# Designing a nanobody against a DUF6916 domain-containing protein

The target was a DUF6916 domain-containing protein from Pseudonocardiales.

Target sequence: MSPLPERSDYKYSVGKAFTATRGKDTYQLRLVRISDVTGAIAKQRELSFMLIFDVGGASPMPDGIYTVRRFGVRTHALFMSGIGSPRSMQALMNRSV

Starting nanobody, numbered sequentially along the chain: QVQLQESGGGLVQAGGSLRLSCAASGTTSGIAAMGWYRQAPGKERELVAGITSYGIIHYADSVKSRFTISRDNAKNTVYLQMNSLKPEDTAVYYCAAVDLTDDPTTYWGQGTQVTVSS

Backbone model:
């Protein structure tokens, strides 16, 4: 049912704002970059990638499953987890499983 | 519109195993992800494991290699196999489902207690 996230869903939105929601919790995000996944070969890069977001506002964003939205971009449910800073979050798409 | 029915919790000695189940019913066609959170007394709820409709699986670092999440697509049911249980795994475990239909919504189960004794 939910569309499969692809690198092309996000590549034109680097630097742009997204909203992440989980229940009543809402976080403002900025997509900072799309990174390669270690070990992914070139033909797999469309489906194997990492989204790196900055989190706006004062509250840290807990690890969780979030609805991530931006007008004109397919909406996905993404696992998001912190990377070294409470204001940096990643969503890993790894089709190795 | 989505109802989650959890089962499989209980009391187990350290080193033991439990298998949790969460069956989704109702209008389930919009479910994009399901997973498990847990909350111990005095602590914040934390993500344990999750699985998306497109096949991505995530585990918290504290449970990697010990817990396995799986899904039966035909039954809209997710399972959490918990092996090598430790006392720090003691918590109420909550199933969650993320529905992306019209007004994206997170649904929660009632929670099932897991108690690991030493």
């Amino acid at each position: 049912m939910s569309p499969l996230p692809e690198r092309s869903d996000y590549k034109y939105s680097v630097g742009k704002a997204f909203t992440a929601t989980r229940g009543k919790d809402t976080y403002q995000l900025r997509l900072v970059r799309i990174s390669d996944v270690t070990g992914a070969i070139a033909k797999q890069r469309e489906l194997s990638f990492m989204l790196i977001f900055d989190v706006g506002g004062a509250s840290p964003m807990p690890d969780g499953i979030y609805t991530v939205r931006r007008f004109g971009v397919r909406t996905h449910a993404l696992f998001m987890s912190g990377i070294g800073s409470p204001r940096s979050m990643q969503a890993l798409m790894n089709r190795s499983v | 519109q989505v109802q989650l029915q959890e089962s499989g919790g209980g009391l187990v000695q350290a080193g033991g195993s439990l298998r949790l189940s969460c069956a989704a019913s109702g209008t389930t066609s919009g479910i994009a992800a399901m997973g498990w959170y847990r909350q111990a007394p005095g602590k914040e709820r934390e993500l344990v494991a999750g699985i998306t409709s497109y096949g991505i699986i995530h585990y918290a670092d504290s449970v990697k290699s010990r817990f396995t999440i799986s899904r039966d697509n035909a039954k809209n049911t997710v399972y959490l196999q918990m092996n090598s249980l430790k006392p720090e795994d003691t918590a109420v475990y909550y199933c969650a489902a993320v529905d992306l239909t019209d007004d994206p919504t997170t649904y929660w189960g009632q929670g099932t207690q897991v108690t690991v004794s030493s």

Every structure and binding effect here was a prediction, obtained by evaluating computer-modelled complexes rather than by measurement.

## Trial 1: Y54A

Let's begin in the binder's CDR2, where Tyr54 lay against the target's Leu4 and Pro5 and hydrogen-bonded to the backbone of Ala77. Replacing it with alanine was predicted to be very harmful. The variant could not be placed reliably on the target, probably because a methyl group supplies neither the ring's surface nor its hydroxyl.

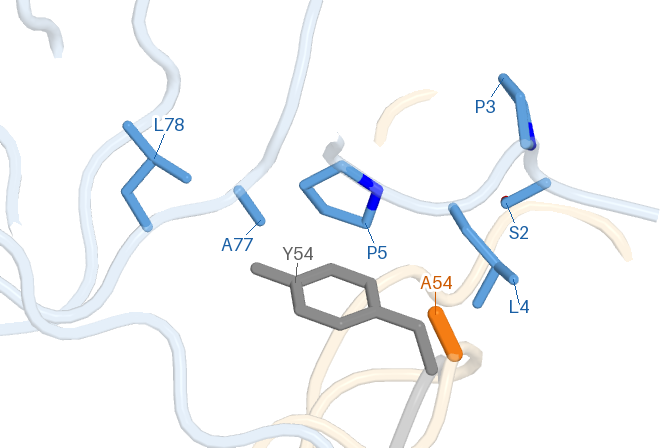
Y54A near the target's Leu4, Pro5 and Ala77, with the old side chain gray, the new one orange and target residues blue. Throughout, dashed lines are the polar contacts of just the one model drawn; only those that persist from model to model count as bonds in the text.

## Trial 2: Y54V

What about valine in place of that same tyrosine? This, too, was predicted to be very harmful, and the binding geometry was again uncertain. Hydrophobic character alone seemed insufficient, although these trials did not separate the value of tyrosine's ring from that of its hydrogen bond.

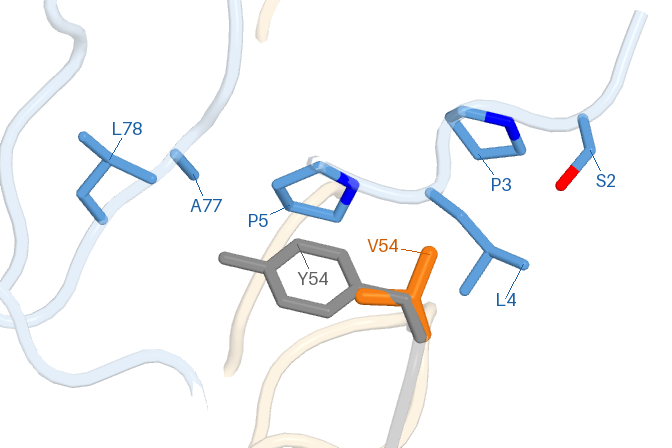
Y54V beside the target's Leu4, Pro5 and Ala77.

## Trial 3: G30S

The binder's Gly30, in CDR1, had no consistent contact with the target. Serine here was predicted to be harmless, with no real benefit, so the parent sequence stayed. Ser30 also remained off the interface, which probably explained the tolerance. Elsewhere, the binder's Thr106 picked up a contact with the target's Arg22.

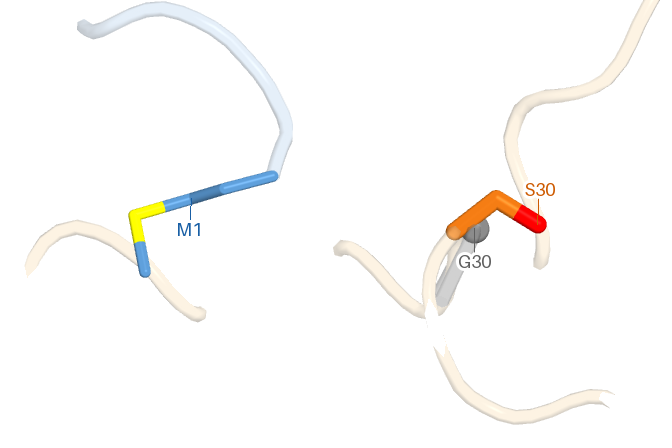
G30S with the target's Met1.

## Trial 4: G50P

Back in CDR2, the binder's Gly50 only grazed the target's Phe79. The prediction for proline was severe harm, and no dependable complex emerged. Proline restricts the backbone and removes an amide hydrogen, so it may have distorted the strand leading into the loop.

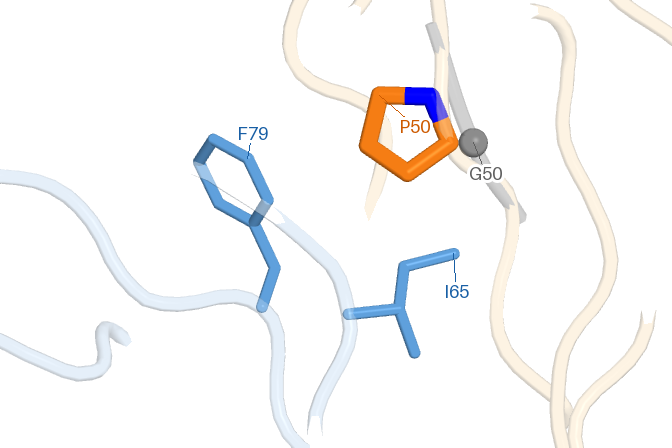
G50P near the target's Ile65 and Phe79.

## Trial 5: I56P

Further along CDR2, the binder's Ile56 nestled against the target's Phe79, Met93, Asn94 and Arg95. Putting proline there was predicted to be highly harmful, leaving the binder's position in doubt. The change probably sacrificed useful packing, and may also have bent the loop.

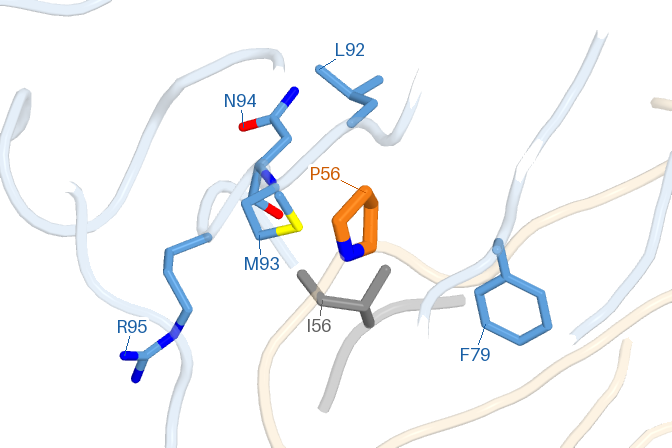
I56P, with the variant laid onto the earlier design's pose, beside the target's Phe79, Met93, Asn94 and Arg95.

## Trial 6: T106F

Now to CDR3, where the binder's Thr106 hydrogen-bonded to the backbone of the target's Gly23. Phenylalanine was predicted to be very harmful, and it yielded no trustworthy arrangement of the two proteins. A large, nonpolar ring was presumably a poor substitute for a small hydrogen-bonding group.

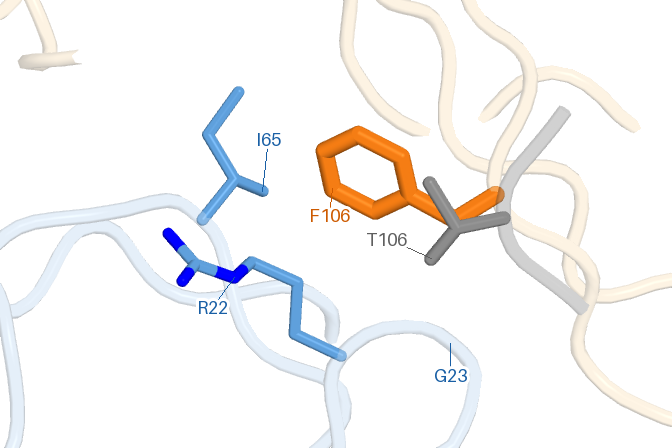
T106F near the target's Arg22, Gly23 and Ile65.

## Trial 7: T106D

Next, the same threonine, with its bond to the target's Gly23, became aspartate. This change was predicted to be helpful, and the variant became the parent sequence. Asp106 kept the backbone hydrogen bond and also rested against the target's Arg22 and Gly23. Its negative charge plausibly suited the neighboring arginine, though no salt bridge was identified.

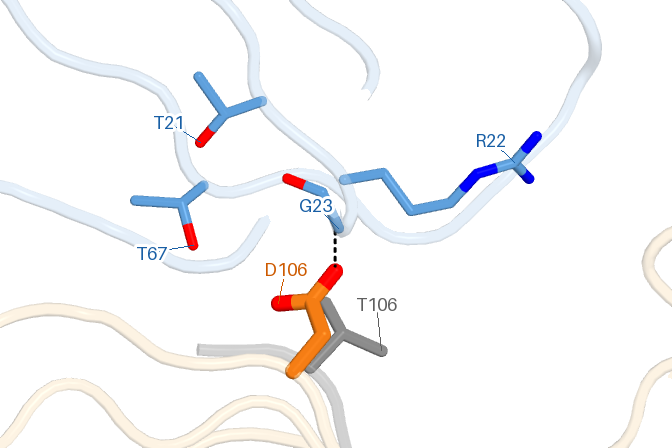
T106D beside the target's Arg22 and Gly23.

## Trial 8: A32F

The binder's Ala32, in CDR1, just brushed the target's Ser2 and Ala77. Swapping in phenylalanine was predicted to be strongly harmful. The ring did contact the target's Met1 and Ser2, so added contact was no guarantee of improvement. The contacts alone did not explain the loss, but crowding near the target's N-terminus was one possibility.

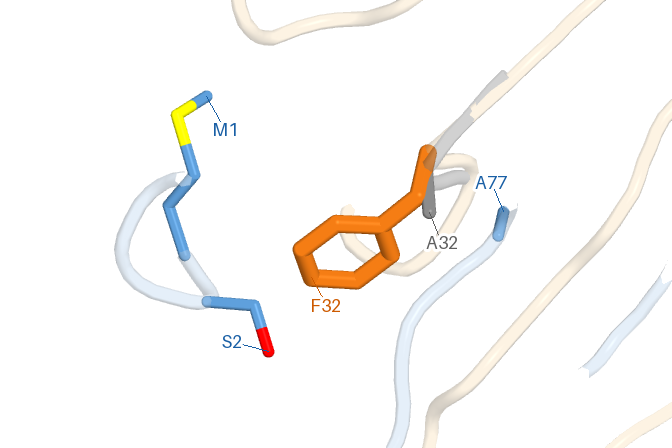
A32F with the target's Met1, Ser2 and Ala77.

## Trial 9: D102R

The binder's Asp102, in CDR3, made no lasting contact with the target. Reversing its charge with arginine was predicted to be helpful, and this change joined T106D in the parent sequence.

Arg102 had no stable target contact either. Nearby, however, the binder's Thr105 gained a hydrogen bond to the target's Thr67, while the binder's Pro104 drew away from Thr67 and Arg69. The benefit may have been indirect, through a repositioning of CDR3.

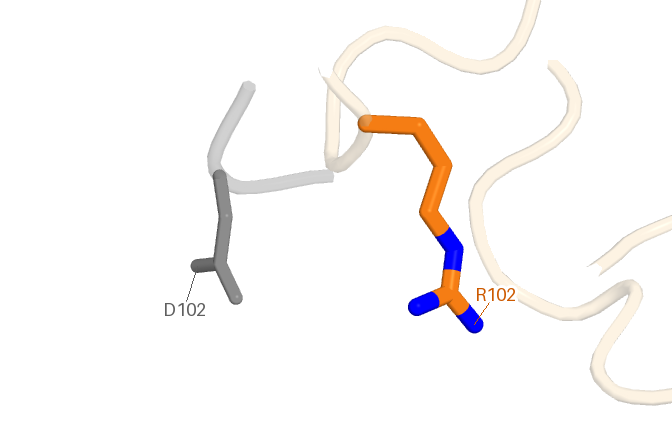
D102R, with the old binder laid onto the new pose and no target residue close enough to be drawn.

## Trial 10: L100P

Also in CDR3, the binder's Leu100 sat against the target's Thr67, Thr75 and His76. Proline in its place was predicted to be harmful. Pro100 still met Thr75 and His76 but no longer reached Thr67, and the binder's Asp106 lost its packing against the target's Gly23. Shorter reach and a stiffer backbone may both have contributed.

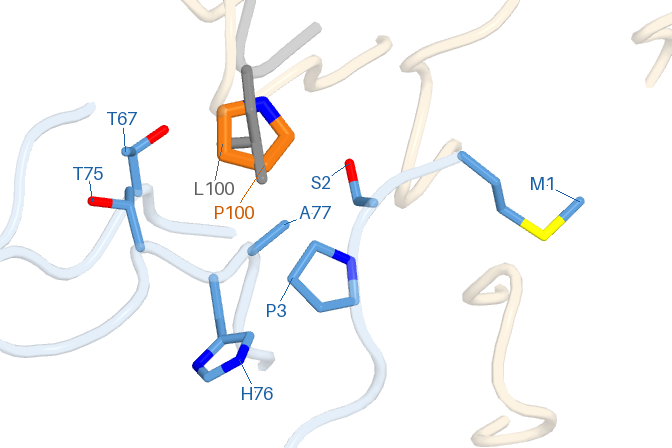
L100P near the target's Thr67, Thr75 and His76.

## Trial 11: D106T

The binder's Asp106 lay against the target's Arg22 and Gly23 and bonded to the latter's backbone. What if it reverted to threonine, with Arg102 now present? The reversal was predicted to be harmful.

Thr106 retained the hydrogen bond and the Arg22 contact, but not the packing against Gly23. The binder's Thr105 also lost its bond to the target's Thr67, while Pro104 returned to Thr67 and Arg69. Aspartate therefore seemed to contribute both locally and through the arrangement of CDR3.

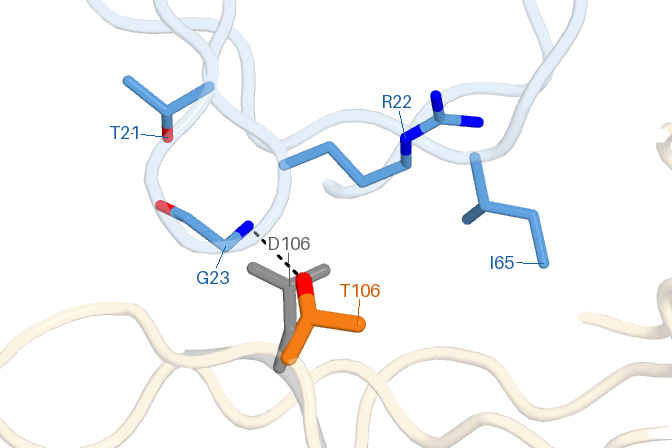
D106T beside the target's Arg22 and Gly23.

## Trial 12: V98W

The binder's Val98, early in CDR3, contacted the target's Ile65 and Ala77. Enlarging it to tryptophan was predicted to be very harmful. No convincing binding mode remained, most likely because the indole ring needed more room than these strand residues allowed.

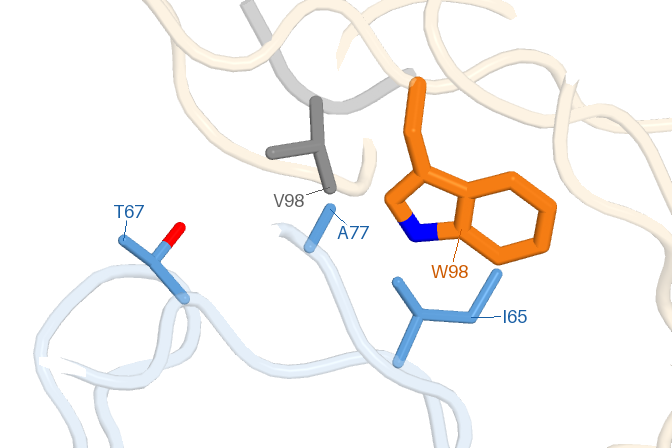
V98W near the target's Ile65, Thr67 and Ala77.

## Trial 13: L100E

Here glutamate replaced the binder's Leu100, the residue covering the target's Thr67, Thr75 and His76. It was predicted to be severely harmful. Glu100 kept Thr75 and His76, and even formed hydrogen bonds to the target's Ser2 and the backbone of Ala77. But like proline, it lost Thr67, and the new bonds may not have repaid the cost of stripping water from a charged group.

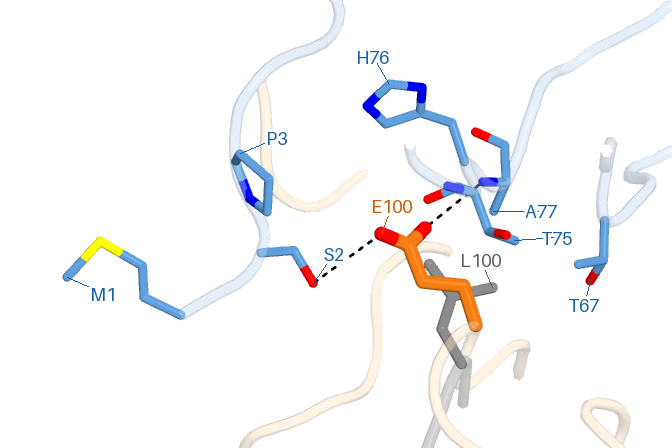
L100E with the target's Ser2, Thr67, Thr75, His76 and Ala77.

## Trial 14: D106L

Leucine then took the place of the binder's Asp106, beside the target's Arg22 and Gly23. The predicted effect was harmful. Leu106 touched both residues but lacked the hydrogen bond to Gly23. In the binder's framework, Tyr37 lost its hydrogen bond to Arg22, and Trp108 lost contact with that arginine. Together, the variants at 106 suggested a preference for a small, polar and ideally acidic side chain.

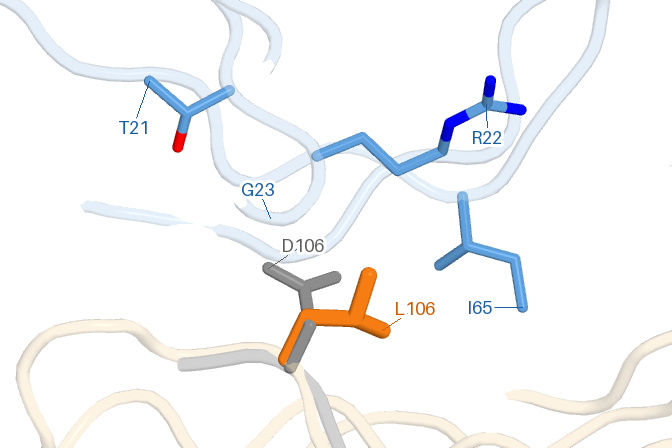
D106L near the target's Arg22 and Gly23.

## Trial 15: V98A

This time the binder's Val98, against the target's Ile65 and Ala77, was trimmed to alanine. That was predicted to be harmful. Ala98 only skimmed those residues, presumably leaving a gap. With tryptophan apparently too large, this site seemed to favor a hydrophobic side chain of moderate size.

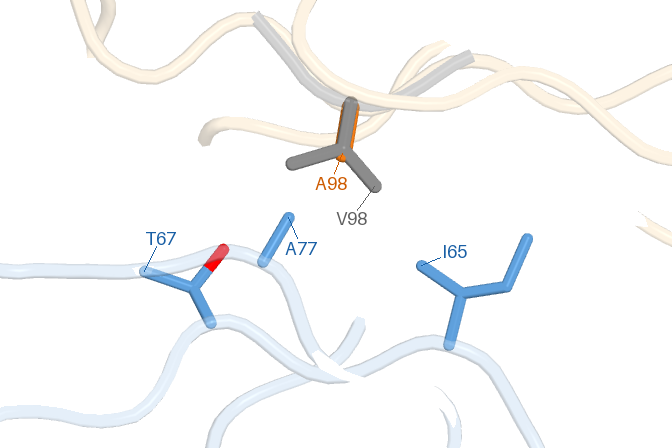
V98A beside the target's Ile65 and Ala77.

## Trial 16: A33V

The binder's Ala33, in CDR1, made only glancing contact with the target's Ile65 and Ala77. Growing it to valine was predicted to be harmful.

Val33 engaged both residues and reached Phe79, and the binder's Pro104 regained the target's Thr67 and Arg69. However, the binder's Leu47, Ile56 and Val98 lost touch with the target's Asp63, Asn94 and Ile65, respectively. The extra bulk may have acted as a wedge.

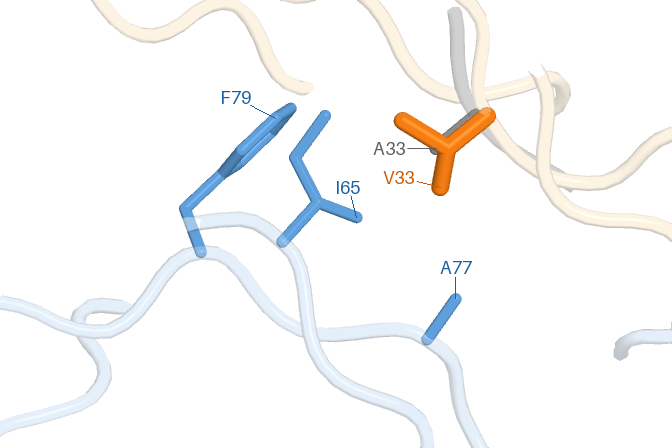
A33V with the target's Ile65, Ala77 and Phe79.

## Trial 17: T52S

In CDR2, the binder's Thr52 leaned on the target's Phe79. Removing its methyl group to give serine was predicted to be helpful, and the change was kept. Ser52 still met Phe79, while the binder's Ala33 gained contact with that ring and its Tyr37 with the target's Ile65. The smaller side chain perhaps let the surfaces settle closer together.

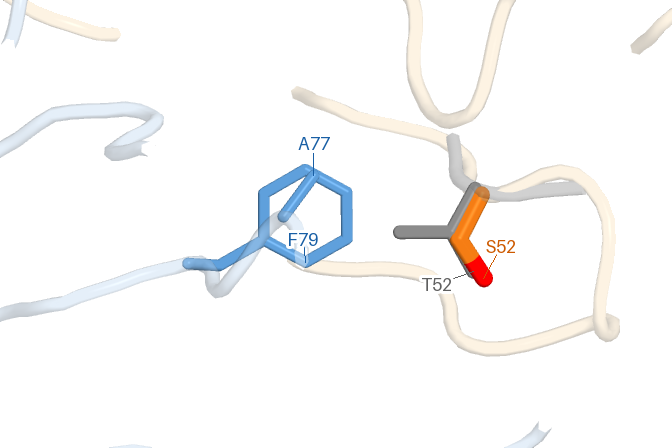
T52S near the target's Ala77 and Phe79.

## What this target wants from a binder

The best design carried T52S + D102R + T106D. It was predicted to be far better than the start, with a confidently modelled interface.

Final sequence: QVQLQESGGGLVQAGGSLRLSCAASGTTSGIAAMGWYRQAPGKERELVAGISSYGIIHYADSVKSRFTISRDNAKNTVYLQMNSLKPEDTAVYYCAAVDLTRDPTDYWGQGTQVTVSS

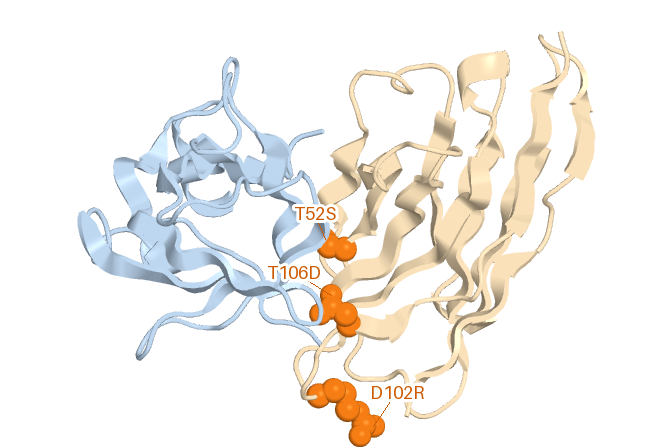
The whole final complex, with the target pale blue, the binder pale orange and side chains that differ from the start shown as orange spheres.

So what did the predictions favor? In the binder's CDR2, they favored tyrosine at 54, covering the target's Leu4 and Pro5 and bonding to the Ala77 backbone. They also favored isoleucine at 56, against the target's Phe79 and Met93 through Arg95, and a small serine at 52 beside Phe79.

In CDR3, they favored medium-sized hydrophobic side chains: valine at 98 against the target's Ile65 and Ala77, and leucine at 100 across Thr67, Thr75 and His76. Aspartate was the preferred residue at 106, next to the target's Arg22 and Gly23. Arginine at 102 seemed to help indirectly, with the binder's Thr105 bonding to the target's Thr67.

The binder's framework residues Tyr37, Leu47 and Trp108 completed the interface around the target's Arg22 and Asp63 through Ile65. Its Ser53 bonded to the target's Ser2, and its His58 met Phe79. None of these was varied, so their side-chain preferences remained untested.

On the binder, the predictions argued against proline at 50, 56 or 100, added bulk at 32, 33 or 98, and smaller side chains at 54 or 98. They also disfavored an acid at 100 and large nonpolar groups at 106. Overall, they favored keeping the hydrophobic contacts snug and placing a negative charge beside the target's Arg22.